Side-chain substitutions in a nanobody against a VapC family toxin

The site on this target, a type II toxin-antitoxin system VapC family toxin from Bacteroidota, posed a problem of mixed chemistry. Its mostly helical surface set aromatic and aliphatic side chains beside serines, histidines and a lysine, so a binder had to cover nonpolar surface while still providing partners for polar groups.

Target sequence: MYYIDTDVLIHFLVNQNSSLHSQAKILLHQFVEEGNLSLSWLSIQEAAFVLAKLNQPNDVIITSLDFLTATIPINYGPAEFARAVTLAKLVGFKNFNDCLHTAIAEQYCTDLYTCNIKDFGIIKDHTFLNIHFVR

Starting nanobody (VHH) sequence: QVQLVESGGGMVQPGGSLRLSCAASGFIFMDYILSWVRRAPGKGPEWVSDIDLRNGFPWYADSVKGRFTISRDNAKNTLYLQMNSLKPEDTALYYCARSHPIDPDEPDHWGQGTQVTVSS

Structure prediction before any mutation:
Amino acid sequence: MYYIDTDVLIHFLVNQNSSLHSQAKILLHQFVEEGNLSLSWLSIQEAAFVLAKLNQPNDVIITSLDFLTATIPINYGPAEFARAVTLAKLVGFKNFNDCLHTAIAEQYCTDLYTCNIKDFGIIKDHTFLNIHFVR
Amino acid sequence: QVQLVESGGGMVQPGGSLRLSCAASGFIFMDYILSWVRRAPGKGPEWVSDIDLRNGFPWYADSVKGRFTISRDNAKNTLYLQMNSLKPEDTALYYCARSHPIDPDEPDHWGQGTQVTVSS
């Protein structure tokens, strides 16, 4: 299973950068076709917030959320939160949600895809996940 | 042989609506991304909307978000574009185009287009 970080997901949903948008489209198409896509409720919550912040029309936001929730998103609980705190003690609390994404992905996935080289470049040394940078 | 045949163009007043169709044949419809591209007089091609035919997820250019709706009928191998709140700047020849998902920016087949004219 392949975990998609929120920033890659936003590049799939909205064409902000033509190259990243095209790469995100290729990745999600492949992962949906192979049955290997993992999204979490954390990513969907963040996507809803970011789409509104990007001033997307309500019908575009609703269409996006309908698509994302149809993937049957994975949930998380106290174990993933505790793991995220352990990671944040090692890499800092500044971007705690990246640690939480990592902890969720560790329970269900082998690979994580992100555009955030800065934060995940550090996190990759503290997880068994194969971190792939979309660039 | 791959065929894309557009229809549904015509003349309409500003604020009106049209529905374009693209009948597809000669390929496995659901394996592709289909798109609408328009060419206004004296301008190059402008991407309008596309849709991944397998998962059904649509994308739109900022200029048409909220006014146009792309859809498909996989049983009929047909792509649609519902165009509402039409403006004079929407006047163009509208093409249906096909792209493989591994190269979504490179259409490999085009229809002949259908003309949309929005004028008073």

Every structure and every verdict on binding here came from computation, not from measurement. Residues were numbered sequentially along each chain, without an antibody numbering scheme.

In the starting model, the binder's CDR2 lay across a patch that included target Phe12, Leu13 and Phe67, while CDR3 met the helix bearing target Ser22, Ile26 and His29. A script chose each substitution and applied it to the running best, initially the starting design.

1. D52N altered the binder's Asp52 in CDR2, which was hydrogen-bonded to target His29. The prediction was that, should it be adopted, the target would be held more weakly. Asn52 made no steady contact with the target, suggesting that the neutral amide was a poorer partner for the histidine than the carboxylate. Asp52 was kept.

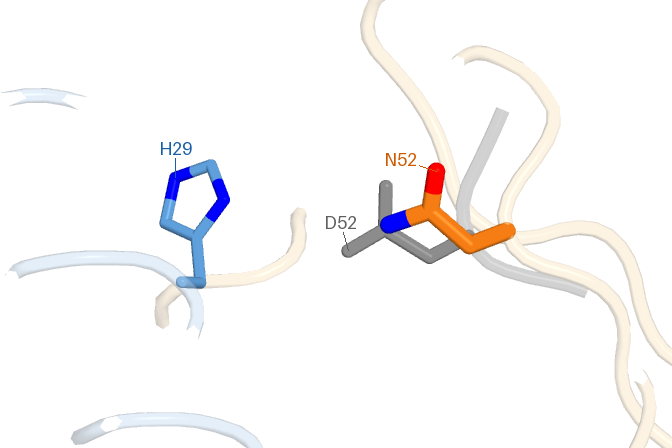
D52N beside target His29, with the old side chain in gray, the new one in orange and the target in blue. In every panel, a dashed line is a polar contact in that particular model; the text follows the consensus of the predictions, so the two can differ.

2. P104D replaced the binder's Pro104 in CDR3, which rested against target Ser22 and Ile26. The variant was notable for sharply impairing predicted binding. No reliable bound arrangement emerged, and it was dropped. A charge next to the isoleucine was probably costly, and the loop may also have missed the rigidity of proline.

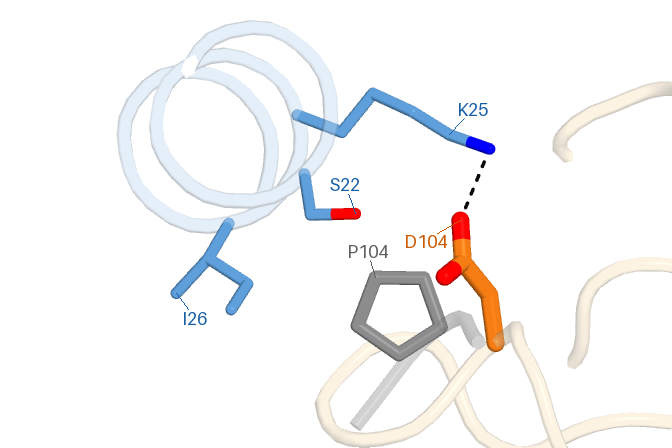
P104D with target Ser22, Lys25 and Ile26.

3. I102S changed the binder's Ile102 in CDR3, which only grazed target Ile26. Its computed effect on binding was favorable. Ser102 lightly brushed target Ile26 and His29, while binder Pro104 gained contact with target Lys25 and binder Asp52 lost its hydrogen bond to His29. Removing a bulky, little-used side chain may have let the loop settle differently, though these mixed changes gave no clear explanation. This variant became the running best.

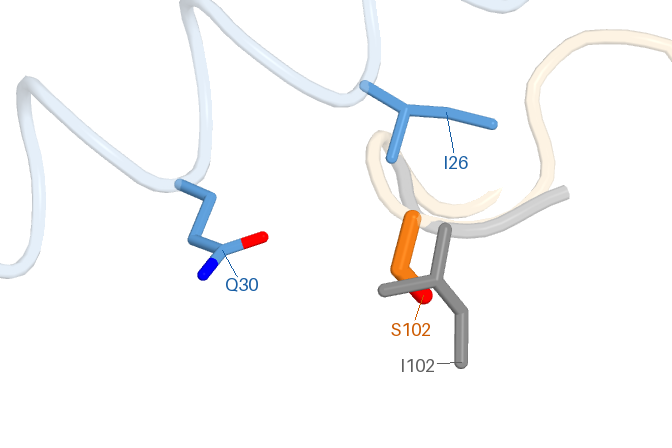
I102S with target Ile26 and Gln30.

4. P58I replaced the binder's Pro58 in CDR2, which sat against target Thr63. Were it adopted, the target was expected to be held far more weakly. The binder could not be placed with confidence, and Pro58 stayed. Isoleucine is also nonpolar, so the compact ring or its restraint on the backbone seemed to matter more than hydrophobicity.

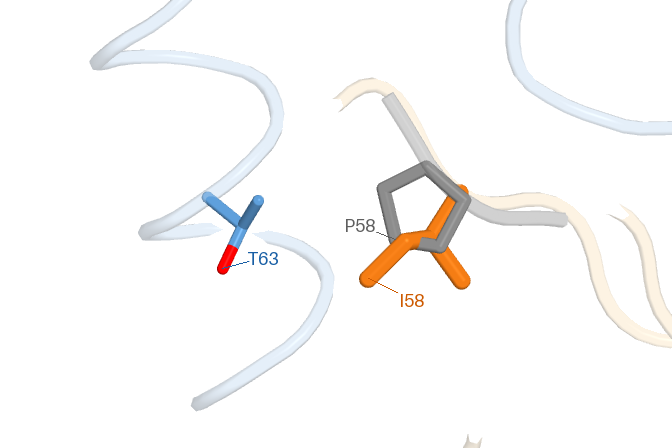
P58I with target Thr63.

5. P104L returned to the binder's Pro104, now touching target Ser22, Lys25 and Ile26. It merited a look because it impaired modelled binding, though less than aspartate had. Leu104 touched the same residues and binder Asp52 regained its bond to target His29, but binder Asp105 lost its hydrogen bond to target Ser22. Leucine apparently suited the surface while disturbing the neighboring part of the loop. It was not carried forward.

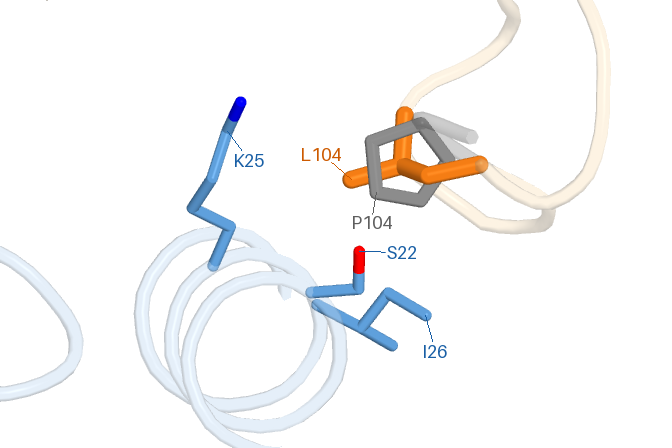
P104L with target Ser22, Lys25 and Ile26.

6. F57R replaced the binder's Phe57 in CDR2, which was nestled among target Phe12, Leu13, Thr63, Ser64 and Phe67. The predicted effect was strongly unfavorable. Modelling gave no trustworthy complex, and the variant was discarded. A flexible, charged side chain was presumably a poor stand-in for a flat ring on this largely hydrophobic patch.

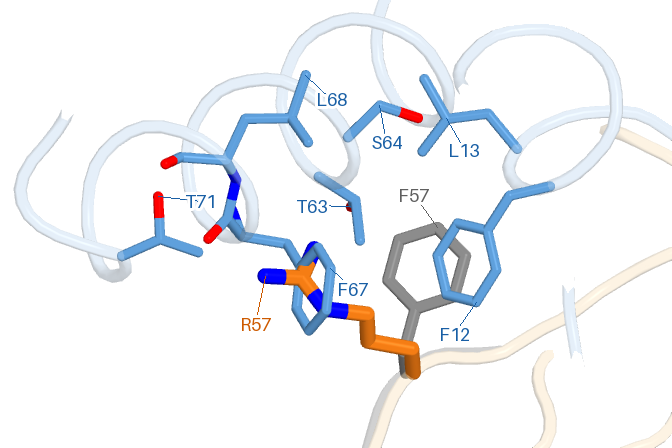
F57R laid onto the earlier design's pose, with target residues including Phe12, Leu13, Thr63, Ser64 and Phe67.

7. E106T changed the binder's Glu106, a CDR3 residue without lasting contact with the target. With it in place, the target was predicted to be held about equally tightly. Thr106 also stayed clear of the target, which suggested that the charge here mattered little. The running best was unchanged.

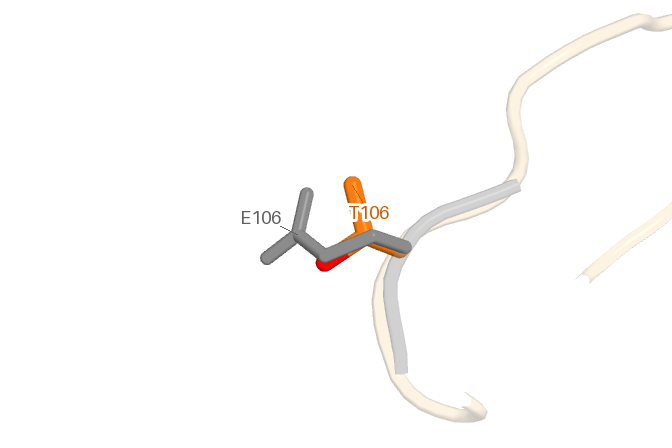
E106T, with no target residue near enough to be drawn.

8. M30S shortened the binder's Met30 in CDR1, which had no steady partner on the target. The point of interest was that computed binding hardly moved. Ser30 found no partner either, as seemed reasonable for a position outside the interface, and Met30 was retained.

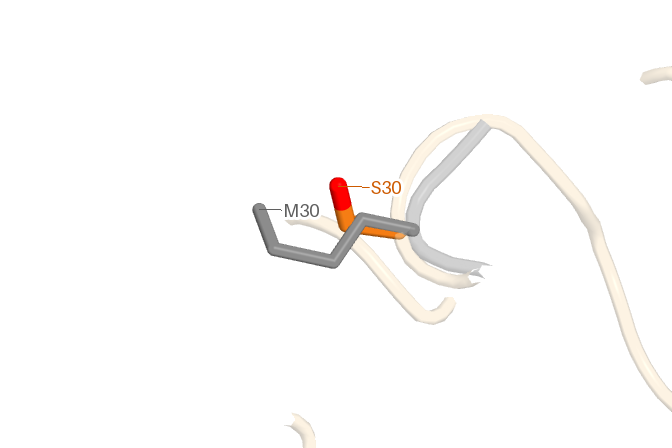
M30S, with no target residue within drawing range.

9. P58N put a polar amide in place of the binder's Pro58, the neighbor of target Thr63. For predicted binding, this was highly unfavorable. No dependable docking was found, and the proline stayed. With both a nonpolar and a polar replacement faring badly, the likeliest reading was that proline shaped the backbone between binder Phe57 and Trp59.

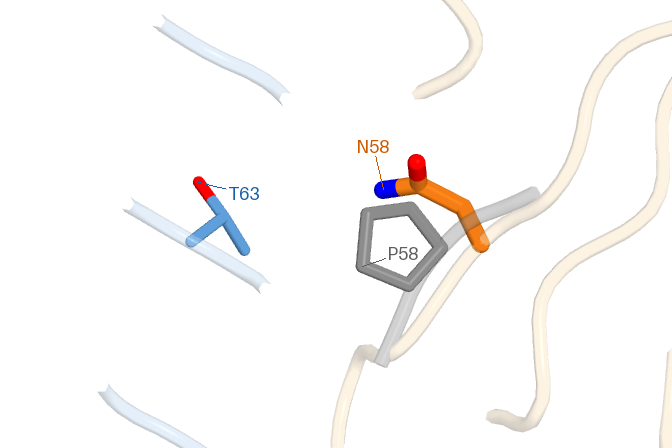
P58N with target Thr63.

10. P104R introduced a positive charge at the binder's Pro104, which lay on target Ser22, Lys25 and Ile26. Had it been adopted, the modelled hold on the target would have been far weaker. The binder's placement became uncertain. Repulsion from Lys25 may have contributed, but aspartate had also fared very badly, so the position more probably called for a compact, uncharged residue.

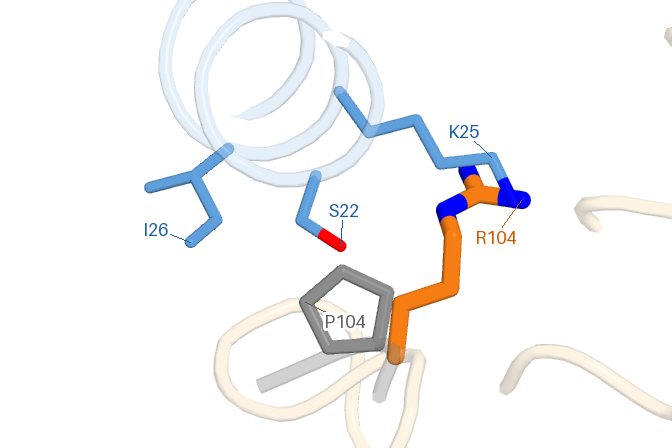
P104R laid onto the earlier design's pose, with target Ser22, Lys25 and Ile26.

11. D50S removed the carboxylate of the binder's Asp50 in CDR2, which formed a salt bridge with target Lys25. It was instructive because it severely impaired predicted binding. No credible bound model resulted, and Asp50 was kept. Serine is short and neutral, and probably left the lysine without a countercharge where binder Trp59 lay against it.

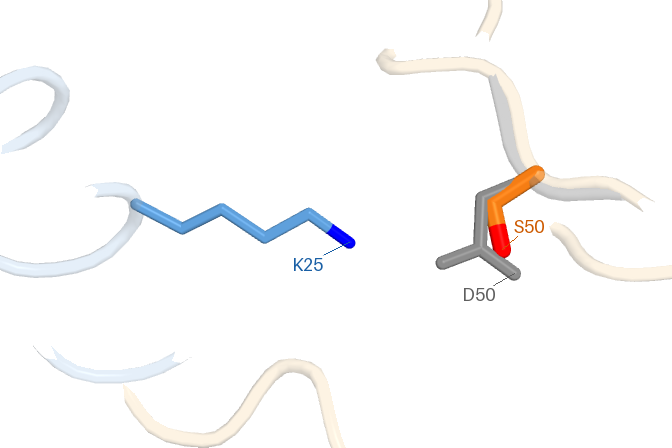
D50S laid onto the earlier design's pose, with target Lys25.

12. P107Y replaced the binder's Pro107 in CDR3, which made no sustained contact with the target. The computed verdict on binding was favorable. Tyr107 made no such contact either, so the contacts did not explain the result, although an indirect effect on loop shape was possible. The running best became I102S+P107Y.

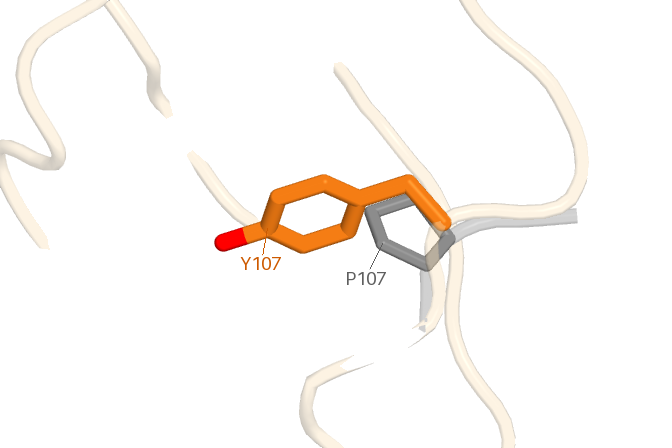
P107Y, with no target residue close enough to appear.

13. F57W enlarged the binder's Phe57, still seated among target Phe12, Leu13, Thr63, Ser64 and Phe67. Should it be adopted, the prediction ran, the target would be held much more weakly. The complex could not be modelled with confidence, and the variant was set aside. Aromatic character alone appeared insufficient, perhaps because the indole was too large for the space.

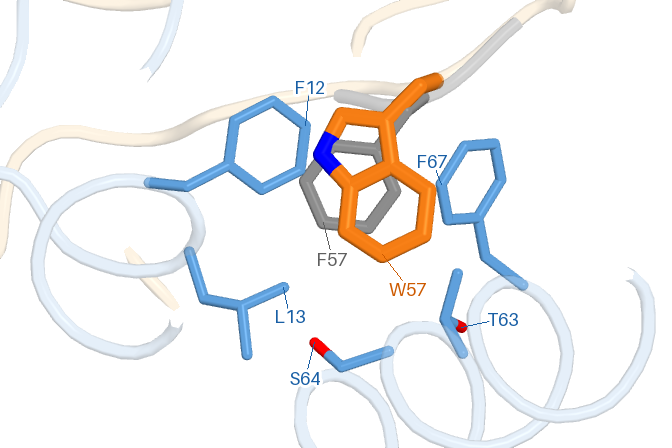
F57W with target Phe12, Leu13, Thr63, Ser64 and Phe67.

14. F57M exchanged the same binder ring, on the same target patch, for a flexible nonpolar chain. It deserved attention because it greatly impaired computed binding. Met57 reached target Phe12, Leu13, Ser64 and Phe67 but not Thr63. Binder Trp59 gained a hydrogen bond to the backbone of target Leu13 and binder Tyr60 met target Val60, while Lys65 in the binder's framework lost its hydrogen bond to target Gln56. Taken with arginine and tryptophan, this implied a need for the particular size and shape of phenylalanine, which was retained.

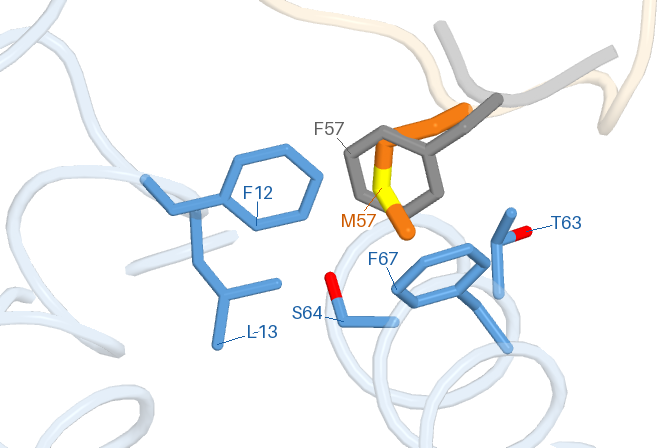
F57M with target Phe12, Leu13, Thr63, Ser64 and Phe67.

15. D105L replaced the binder's Asp105 in CDR3, which was hydrogen-bonded to target Ser22. The predicted effect on binding was very unfavorable. No convincing bound arrangement was obtained, and Asp105 stayed. A leucine side chain cannot form that bond, which may have been an important anchor for CDR3 in this design.

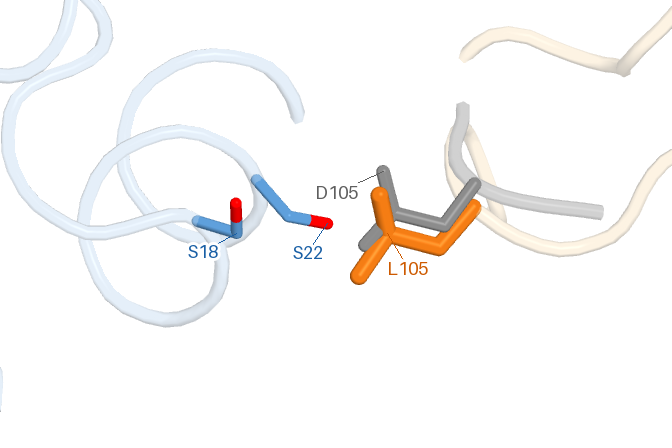
D105L with target Ser18 and Ser22.

16. N55L changed the binder's Asn55 in CDR2, which leaned on target Phe67. With it adopted, the target was expected to be held more tightly. Leu55 touched target Phe12, His29 and Val32 as well as Phe67. Binder Asp52 recovered its hydrogen bond to His29 and binder Arg54 came against target His29 and Glu33, while binder Lys65 lost its packing against target Gln56. Trading an amide for a similarly sized hydrocarbon probably extended the hydrophobic cluster around binder Phe57. The running best became N55L+I102S+P107Y.

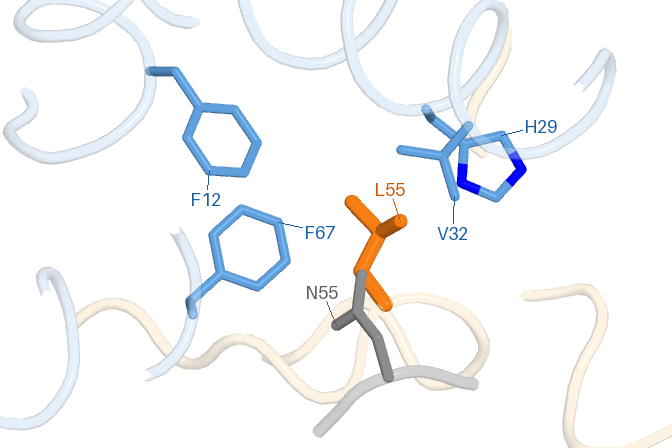
N55L with target Phe12, His29, Val32 and Phe67.

17. D105L was applied again, now with Leu55 present and binder Asp105 still bonded to target Ser22. The repeat was informative because predicted binding stayed about the same. Leu105 rested against Ser22, and binder Pro104 lost its own contact with that residue. Only N55L distinguished this from variant 15, so better packing by CDR2 may have made the hydrogen bond dispensable. The substitution was not carried forward.

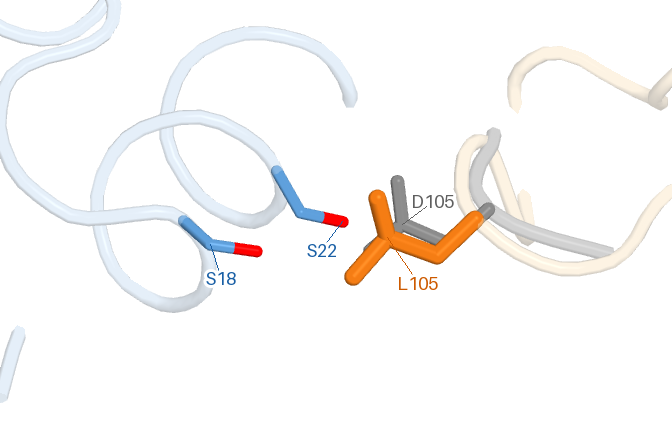
D105L in variant 17, with target Ser18 and Ser22.

The best design overall was N55L+I102S+P107Y, which ranked far above the start in predicted binding and had a confidently modelled interface.

Final sequence: QVQLVESGGGMVQPGGSLRLSCAASGFIFMDYILSWVRRAPGKGPEWVSDIDLRLGFPWYADSVKGRFTISRDNAKNTLYLQMNSLKPEDTALYYCARSHPSDPDEYDHWGQGTQVTVSS

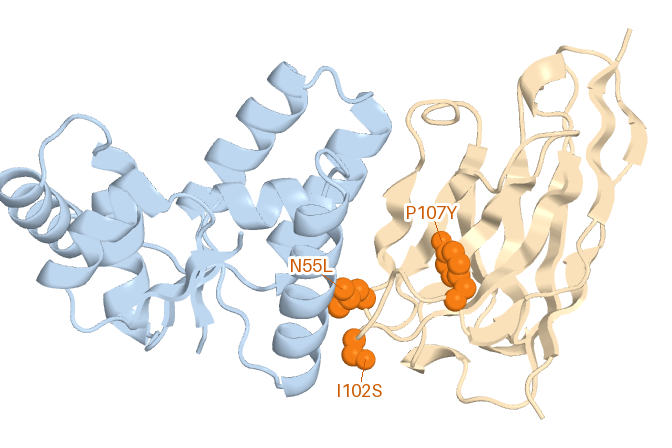
The whole final complex, with the target in pale blue, the binder in pale orange and the side chains that differ from the start as orange spheres.

For this target, the predictions favored a closely fitted nonpolar core in the binder's CDR2. Phe57 lay on target Phe12, Leu13 and Phe67, Leu55 extended the cover toward target Val32, and Pro58 met target Thr63. Around this core they favored carboxylates at binder positions 50 and 52, facing target Lys25 and His29. The final model also had binder Trp59 against target Phe12, His21 and Lys25, binder Arg54 in a salt bridge with target Glu33, binder Lys65 bonded to target Gln56, and binder Pro101 on target His29, though none of these was varied.

In the binder's CDR3, the predictions favored proline at 104, serine over isoleucine at 102 and tyrosine over proline at 107, the last two without a clear explanation in the contacts. Aspartate was the safer choice at 105, since leucine was tolerated only alongside Leu55. The substitutions tried at binder positions 30 and 106 made little difference. The changes to avoid, by these predictions, were neutralizing Asp50 or Asp52, replacing Pro58, replacing Pro104 (above all with a charged residue), and exchanging Phe57 even for another hydrophobic side chain.